Designing an antibody Fv against a Sulfitobacter thermonuclease family protein

The target is a thermonuclease family protein from Sulfitobacter sediminilitoris, possibly a single domain of it.

Target sequence: MQGPGGIQVKRVTVVDGDTIRARGQSASIRLVGFNTPETYNPVCEAGLALGKQATARLKELLRNASSIDLEIVPCACRPGTQGTEDCNYGRQCGKLSVDGRDVGRTLISEGLAAPFRCGTTACPPTPRPWCK

Starting Fv: VH: EVQLVESGGGLVQPDGSLRLSCAVSGYSIDNGNRWNWIRQTPGKGLEWVASVGSQSFALYNPSVKGRITISRDGSKNTFYLQMNSLRAEDTAVYYCAKQHVGGDIYALDVWGQGTLVTVSS VL: DIQLTQSPSSLSASVGDRVTITCRASKSSSDDEVNFINWYQQKPGRAPKLLIYAADILESGVPSRFSGSGSGTDFTLTISSLQPEDFATYYCQQLNPDTITFGQGTKVEIK

Modelled complex:
């Protein structure tokens, strides 16, 4: 059984290493469980460089995949705020697996992302170990 | 209401220097956005000059090689453009602009009204 | 170096006409496949105003007669029924991780 919101590869665009956008939707999908360096709002030079690498790697994983599974999940937000600007700027949240493996685990293992675990209603500060 | 107001424009001699300021009200420049300078010349349209973000990390249009420095001062809620070795082609209206970054909207959503810089003898 | 080429450079149209402006991005020297394309409207003597972001999403307060579309390197701004207040210059803009590029502009005039 596919997870809720199953999306085929050729209908998604990689925004950066932890964010995708489905075509025709106004909101992007934040992939949960990890953080990659920001590429369009860089905080430091090392982060910009690593963020480009993480983005390229996610594109490669999707391009080479035999199977892709996207599960839409609730974001870590106050109750009743899902889908509003008060929750993740109106973005959806999701888990993306390629050939049975969560892409976040792959990116973390390759040094392109940091673990980022949230509770049900809030997240800790976003980890940026690449910027000292 | 977020407002951006440029100042510091005017007439300057070739090879001179000028510092532009963008005062921000209604929003903190420390909120993790990038802050931009864009210039516009008659006939050439809009050209991005520079941006500055968190930890004062600056990015520059390659065309302004080493002559321009962007900076910010959170205590004054203001960011700046220092322009040196000015040339006739630097004559333009200079806009400051806020780059929205929440929700993966990487657009220039609030602009100032512009300040004219004229480089002439 | 990334270039944005708008077509046409100028146009004249009547109130009520459908107007279409295109924006073509050159690819960077890398294999960058994602373009953040935004559209701005600028009236004489005024600052640009954001209309469309992420290629096809209307900014708050922008009339629904404006729409954006496109993917890859080819993008379009459409005004479904041109109004007198729509005559202005329109710019597309691409956001890359380390640069911002504008098209040369398209001037829309009322016949």
């Amino acid at each position: 059984m596919q997870g809720p919101g199953g999306i085929q590869v050729k209908r998604v665009t990689v925004v950066d290493g932890d964010t995708i956008r489905a075509r025709g939707q106004s909101a992007s999908i934040r992939l949960v469980g990890f953080n990659t360096p920001e590429t369009y709002n860089p905080v430091c030079e090392a982060g910009l460089a690593l963020g480009k690498q993480a983005t390229a790697r996610l594109k490669e994983l999707l391009r080479n995949a035999s199977s892709i599974d996207l599960e839409i999940v609730p974001c870590a937000c106050r109750p009743g705020t899902q889908g509003t600007e008060d929750c993740n700027y109106g973005r959806q949240c999701g888990k993306l697996s390629v050939d049975g493996r969560d892409v976040g685990r792959t990116l973390i293992s390759e040094g392109l992302a940091a673990p980022f675990r949230c509770g049900t209603t809030a997240c800790p500060p976003t980890p940026r170990p690449w910027c000292k | 209401e977020v407002q951006l107001v440029e100042s510091g424009g005017g007439l300057v001699q070739p090879d001179g220097s000028l510092r532009l300021s963008c005062a921000v009200s209604g929003y903190s420049i420390d909120n993790g956005n990038r802050w931009n300078w864009i210039r516009q010349t008659p006939g050439k349209g809009l050209e991005w000059v520079a941006s500055v973000g968190s930890q004062s990390f600056a990015l520059y249009n390659p065309s302004v090689k080493g002559r321009i420095t962007i900076s910010r001062d959170g205590s004054k809620n203001t960011f700046y453009l220092q322009m040196n070795s000015l040339r006739a082609e630097d004559t333009a209206v200079y806009y400051c602009a806020k780059q929205h970054v929440g929700g993966d909207i990487y657009a220039l959503d609030v602009w100032g009204q512009g300040t004219l810089v004229t480089v002439s003898s | 170096d990334i270039q944005l080429t708008q077509s046409p450079s100028s146009l004249s149209a009547s109130v009520g006409d459908r107007v279409t402006i295109t924006c073509r991005a050159s690819k960077s020297s890398s294999d960058d496949e994602v373009n953040f394309i935004n559209w701005y409207q600028q009236k004489p003597g005024r600052a640009p105003k954001l209309l469309i972001y992420a290629a096809d999403i209307l900014e708050s307060g922008v009339p629904s007669r404006f729409s954006g579309s496109g993917s890859g390197t080819d993008f379009t701004l459409t005004i479904s029924s041109l109004q007198p207040e729509d005559f202005a210059t329109y710019y597309c803009q691409q956001l890359n991780p380390d640069t911002i590029t504008f098209g040369q502009g398209t001037k829309v005039e009322i016949k």

The site includes the target loop from T39 to C44 and the helical residues E45, L48 and K52. It extends across strand residues V15 and R21 to loop residues S26, S28, Y89 and R91. Numbering is sequential along each chain, with binder residues marked VH or VL and unmarked residues belonging to the target. All structures and binding effects here are model predictions, not experimental findings. Each variant is compared with the parent, the best design so far, beginning with the starting Fv.

VL P97L + VL D98N is predicted to be strongly deleterious. In the parent's CDR-L3, VL P97 rests against T39, Y40 and K52, while VL D98 forms a salt bridge with K52. The variant cannot be placed reliably on the target, so its contacts are unknown. Losing proline's rigidity and the negative charge together may undo this part of the interface.

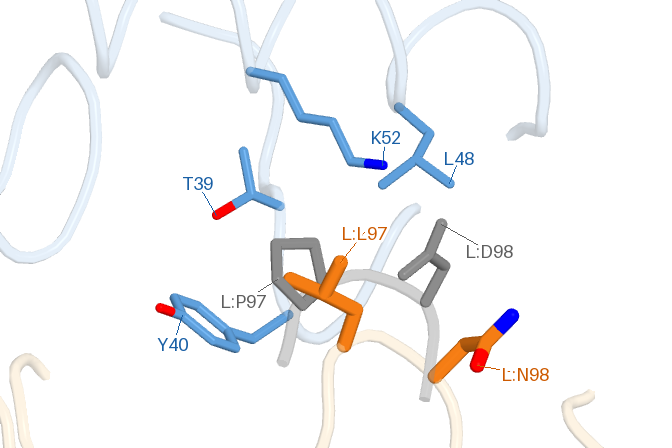
VL P97L + VL D98N beside target T39, Y40, L48 and K52, with old side chains gray, new ones orange and target residues blue. The close-ups each come from a single predicted structure, whose polar contacts are dashed; the text counts only contacts that most of the models share.

VH F57H + VH Y106K + VL L95V ranks much lower. In CDR-H2, VH F57 lies across P42, V43, C44, E45 and L48. Histidine covers only C44 and E45, though it hydrogen-bonds to the E45 backbone. VH K106 still touches Y40, but VL V95 leaves Y40 for N41. The Fv resettles, making new contacts with N41 and V43 while losing the VH G32 backbone hydrogen bond to N41. Reduced hydrophobic coverage is a plausible cost.

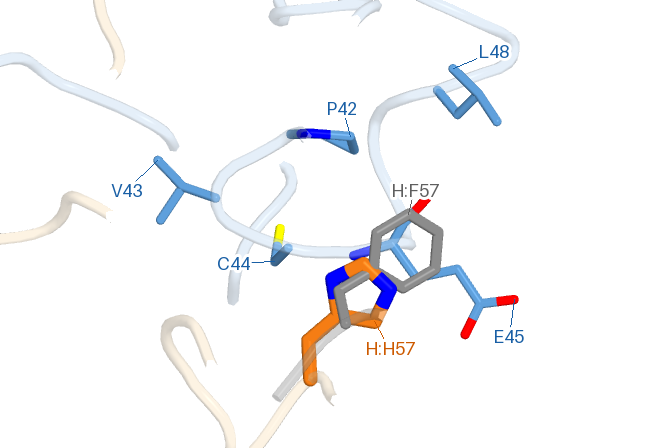
VH F57H with target P42, V43, C44, E45 and L48.

With VH R34L + VH F57K + VH V101H, predicted affinity is far lower. In the parent, VH R34 in CDR-H1 lies along N41 and P42 and hydrogen-bonds to the P42 backbone, and VH V101 touches N41. No dependable binding geometry emerges for the variant. Leucine cannot supply that hydrogen bond, and lysine probably replaces the flat VH F57 ring poorly, even with acidic E45 nearby.

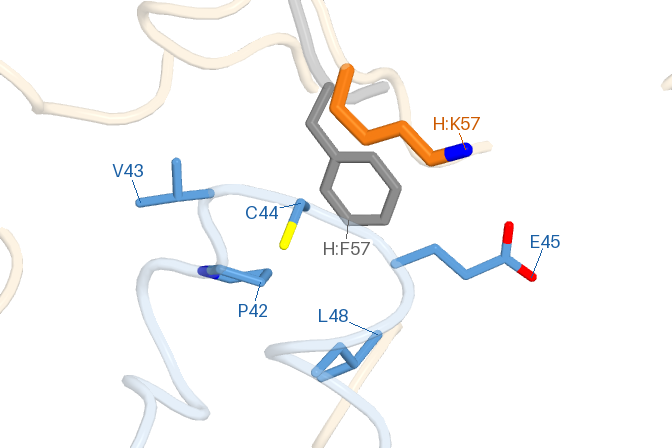
VH F57K, laid onto the parent's pose, with target P42, V43, C44, E45 and L48.

VH Y106A + VL P97S + VL D98I gives a predicted loss. VH Y106 in CDR-H3 and VL P97 both border Y40, and their replacements make no lasting contact. VL F36 also loses Y40. VL I98 reaches hydrophobic L48 but gives up the K52 salt bridge. The new contact apparently cannot repay these losses.

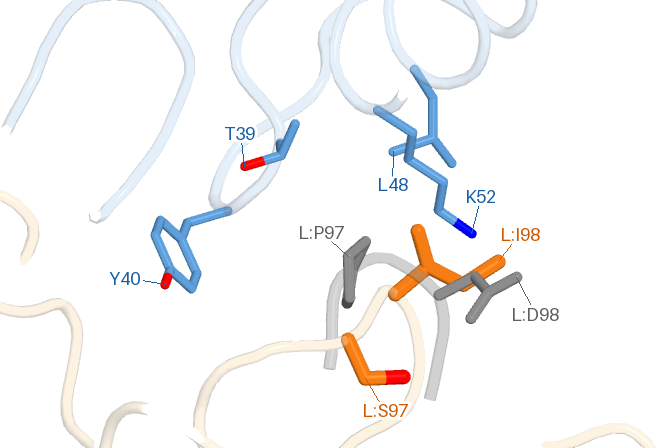
VL P97S + VL D98I with target T39, Y40, L48 and K52.

VH Q55G + VH Y106N + VL V34A ranks worse. VH G55 loses the contact with V43, and VL A34 only grazes V15, where valine touched T13. VH N106 exchanges ring packing against Y40 for a hydrogen bond to its backbone. The Fv moves, again losing the bond from VH G32 to N41. A polar contact may be a poor substitute for a ring here.

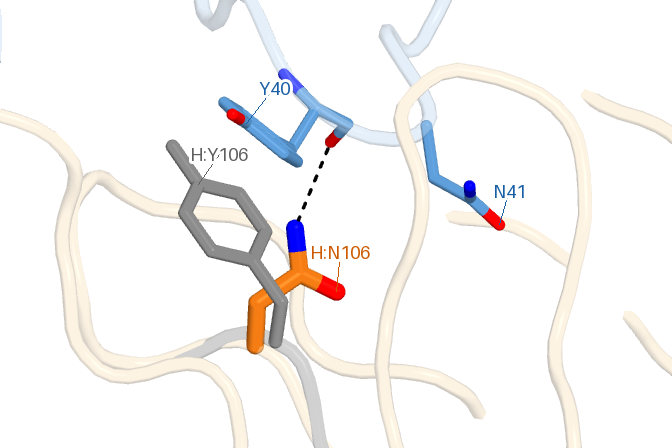
VH Y106N with target Y40 and N41, the parent laid onto the variant's pose.

For VH F57D + VH Y106A, the predicted loss is large. This pair removes the rings that cover P42 through L48 and flank Y40, and the model finds no convincing placement. Aspartate near E45 could add charge repulsion to the lost packing.

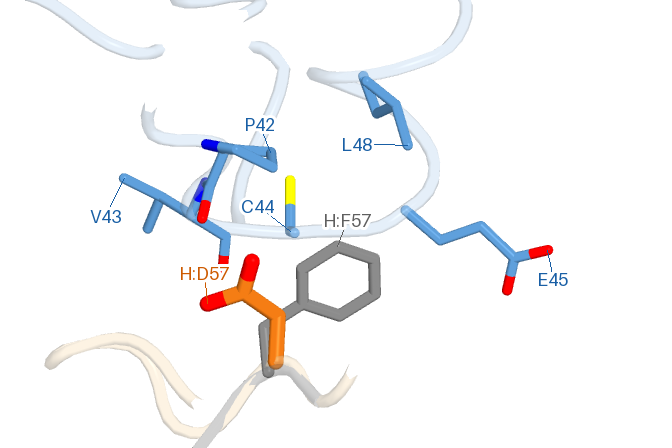
VH F57D, laid onto the parent's pose, with target P42, V43, C44, E45 and L48.

VH F57H + VL I57Y + VL N96F is predicted to be deleterious. VH H57 hydrogen-bonds to the P42 and E45 backbones but no longer covers V43 or L48. In CDR-L2, VL Y57 turns a marginal contact into hydrogen bonds with R21 and S28, and the backbone of VL F96 bonds to N41. However, the Fv shifts, VH G32 releases N41, and VH R34 stops packing against P42. New hydrogen bonds do not guarantee a better design.

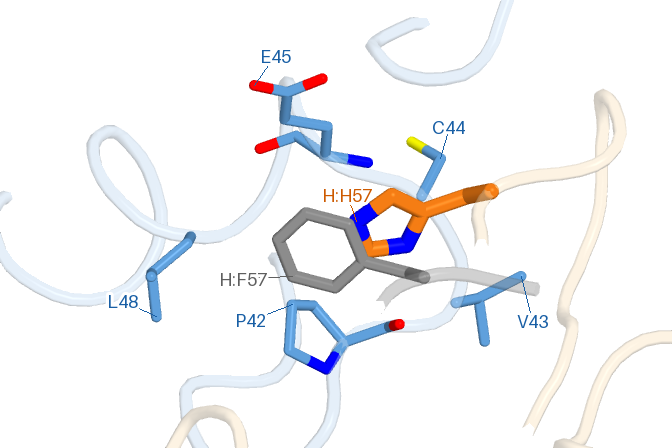
VH F57H with target P42, V43, C44, E45 and L48.

VH Q55E + VH Y106F ranks higher. VH E55 only brushes V43, which glutamine lay against. VH F106 drops the hydroxyl but keeps an aromatic ring against Y40. Nearby, VH D104 gains packing with S28 and a backbone hydrogen bond to R21, while VH Q99 loses its bond to Y40. The site may prefer a less polar ring, although neither mutation is tested alone. Both carry forward into the new parent.

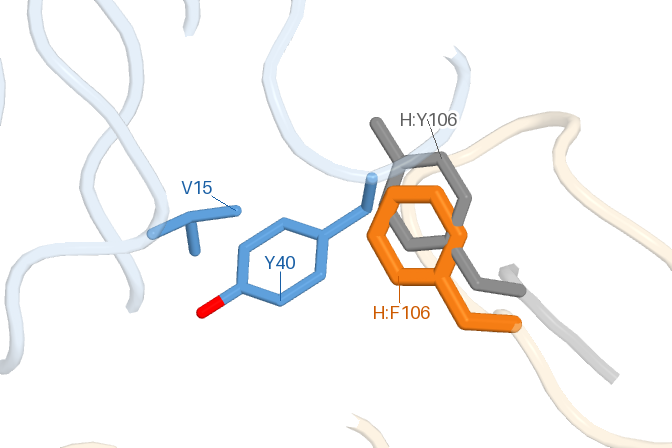
VH Y106F with target V15 and Y40.

Predicted affinity is lower for VH D104P + VL D98E. In the parent's CDR-H3, VH D104 touches V15, hydrogen-bonds to S28 and R21, and forms a salt bridge with R91. Proline, lacking both a charge and a backbone NH, contacts only S26. VL E98 keeps the K52 salt bridge and adds packing with L48, and VL D56 picks up R21. The loss of the VH D104 network is therefore the likelier cause.

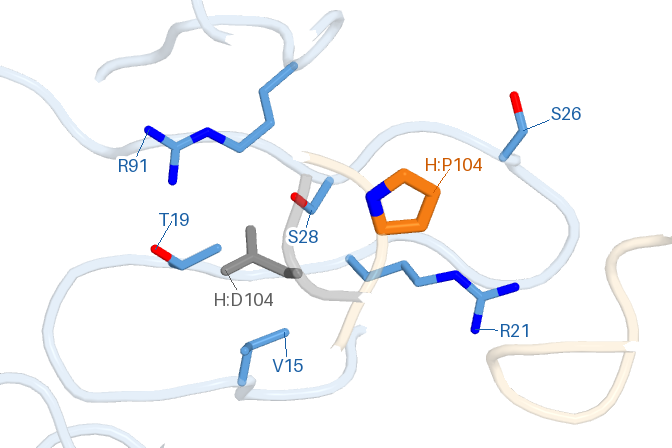
VH D104P with target V15, T19, R21, S26, S28 and R91.

VH G103H + VL L95F comes with a predicted loss. VH H103 lies against Y89 and R91, which glycine only skims, and VL F95 contacts Y40 as leucine does. Yet neighboring VH D104 loses V15 and its backbone bond to R21, and VL P97 loses T39. Added bulk may displace useful neighbors.

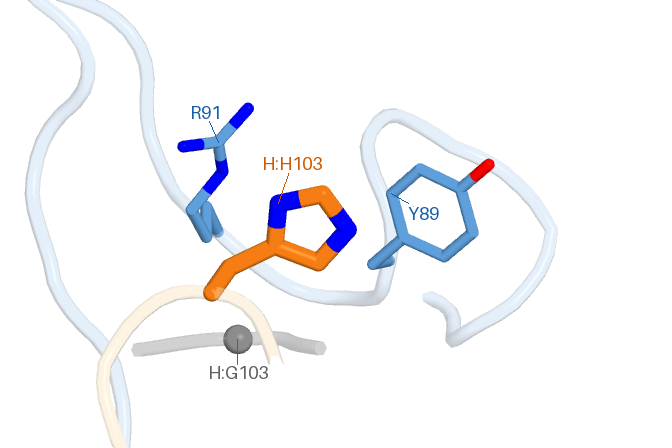
VH G103H with target Y89 and R91.

VH D104W + VL F36I + VL A54V ranks below the parent. Tryptophan trades the aspartate's polar network for contact with A27. In CDR-L1, VL I36 keeps Y40 but loses V15, while VL V54 makes firmer contact with R21. Hydrophobic bulk seems a poor replacement for an acid facing R91.

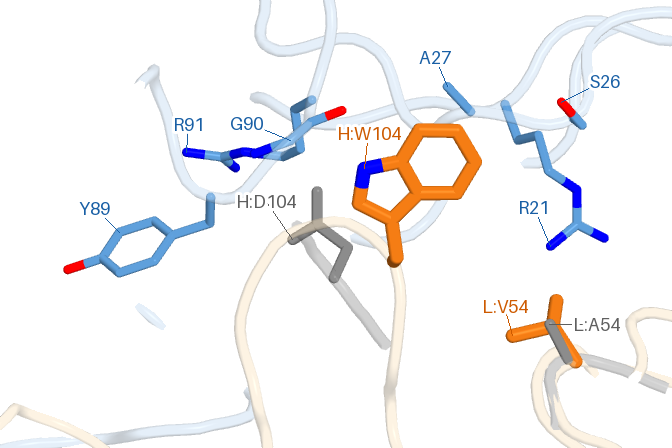
VH D104W + VL A54V with target R21, S26, A27, Y89, G90 and R91, the parent laid onto the variant's pose.

The effect of VH R34S + VL D32T is predicted to be deleterious. Serine loses the arginine's hydrogen bonds to N41 and the P42 backbone, probably because it is too short. Neither residue at VL 32 holds a contact with the target. VH D104 also loses its bonds to S28 and R91, suggesting that the disturbance spreads across the interface.

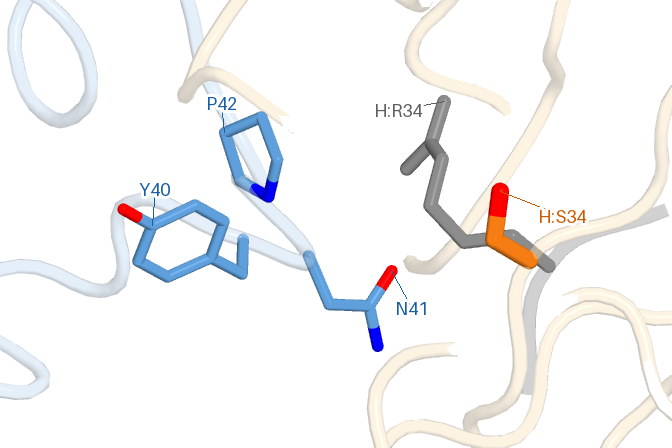
VH R34S with target Y40, N41 and P42.

VH G102H + VL V34A + VL N96E is predicted to be beneficial. In CDR-H3, VH H102 sets a ring against Y89, which glycine hardly reaches. VL 34 has no persistent contact before or after, and VL 96 remains at the fringe of Y40. The Y89 contact, gained without evident losses, is the most visible explanation, but no variant isolates it. All three mutations join the parent.

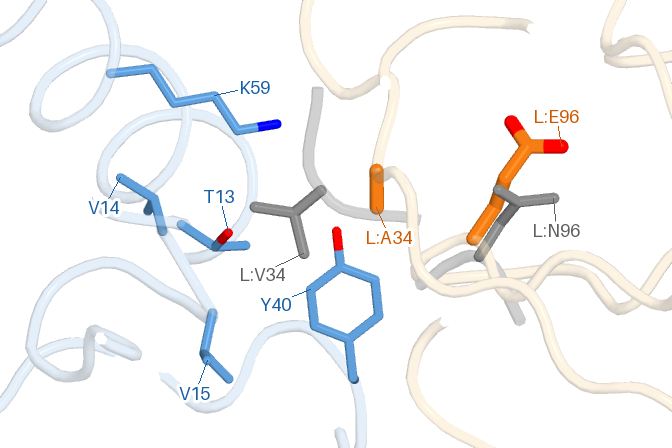
VL V34A + VL N96E with target T13, V14, V15, Y40 and K59.

VH D104E + VH F106L + VL E96L ranks lower. Glutamate keeps the charge but pairs with R21 instead of R91 and loses S28 and V15. VH L106 retains Y40 but not V15, which phenylalanine reaches in this parent. VL L96 stays peripheral. Even conservative mutations can alter reach and shape enough to matter.

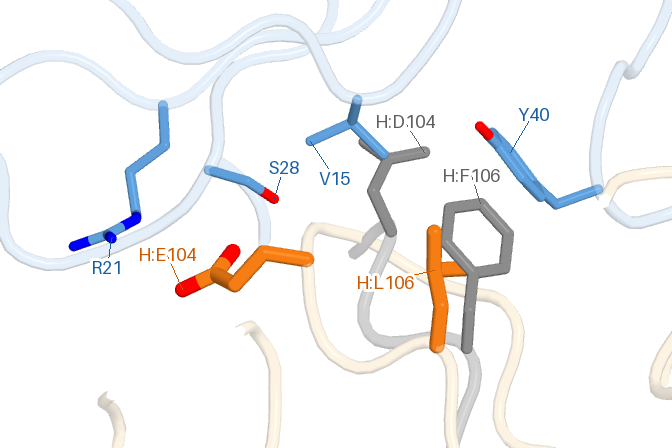
VH D104E + VH F106L with target V15, R21, S28 and Y40, the parent laid onto the variant's pose.

The best design overall carries VH Q55E + VH G102H + VH Y106F + VL V34A + VL N96E. It ranks better than the starting Fv, and its interface is predicted with confidence.

Final Fv: VH: EVQLVESGGGLVQPDGSLRLSCAVSGYSIDNGNRWNWIRQTPGKGLEWVASVGSESFALYNPSVKGRITISRDGSKNTFYLQMNSLRAEDTAVYYCAKQHVHGDIFALDVWGQGTLVTVSS VL: DIQLTQSPSSLSASVGDRVTITCRASKSSSDDEANFINWYQQKPGRAPKLLIYAADILESGVPSRFSGSGSGTDFTLTISSLQPEDFATYYCQQLEPDTITFGQGTKVEIK

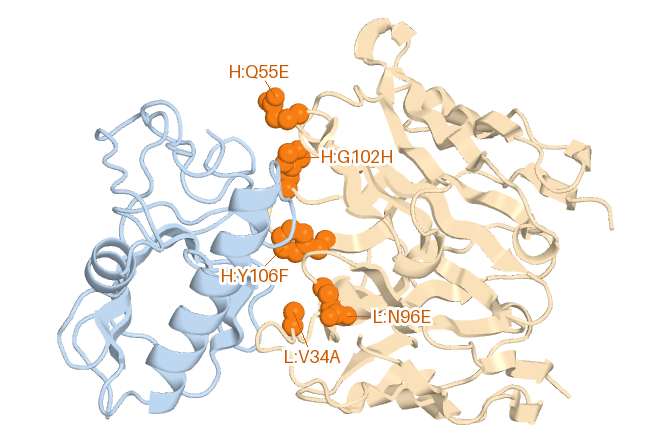
The final complex, with the target pale blue, the binder pale orange and side chains that differ from the start as orange spheres.

Because every variant combines mutations, preferences at single positions remain inferences. The predictions favor hydrophobic side chains around Y40, supplied by VH F106, VL F36, VL L95 and VL P97, with both phenylalanines also reaching V15. They favor a nonpolar ring at VH 57 over P42 through E45, and a long hydrogen-bond donor at VH 34 beside N41 and P42. Acids suit the basic residues: aspartate specifically at VH 104, facing R91 and S28, and a negative charge at VL 98 for K52. A ring at VH 102 against Y89 may help. The predictions disfavor polar or charged replacements at VH 57, non-aromatic residues at VH 106, and new contacts that come at the expense of the VH D104 network or the hold on the N41 loop.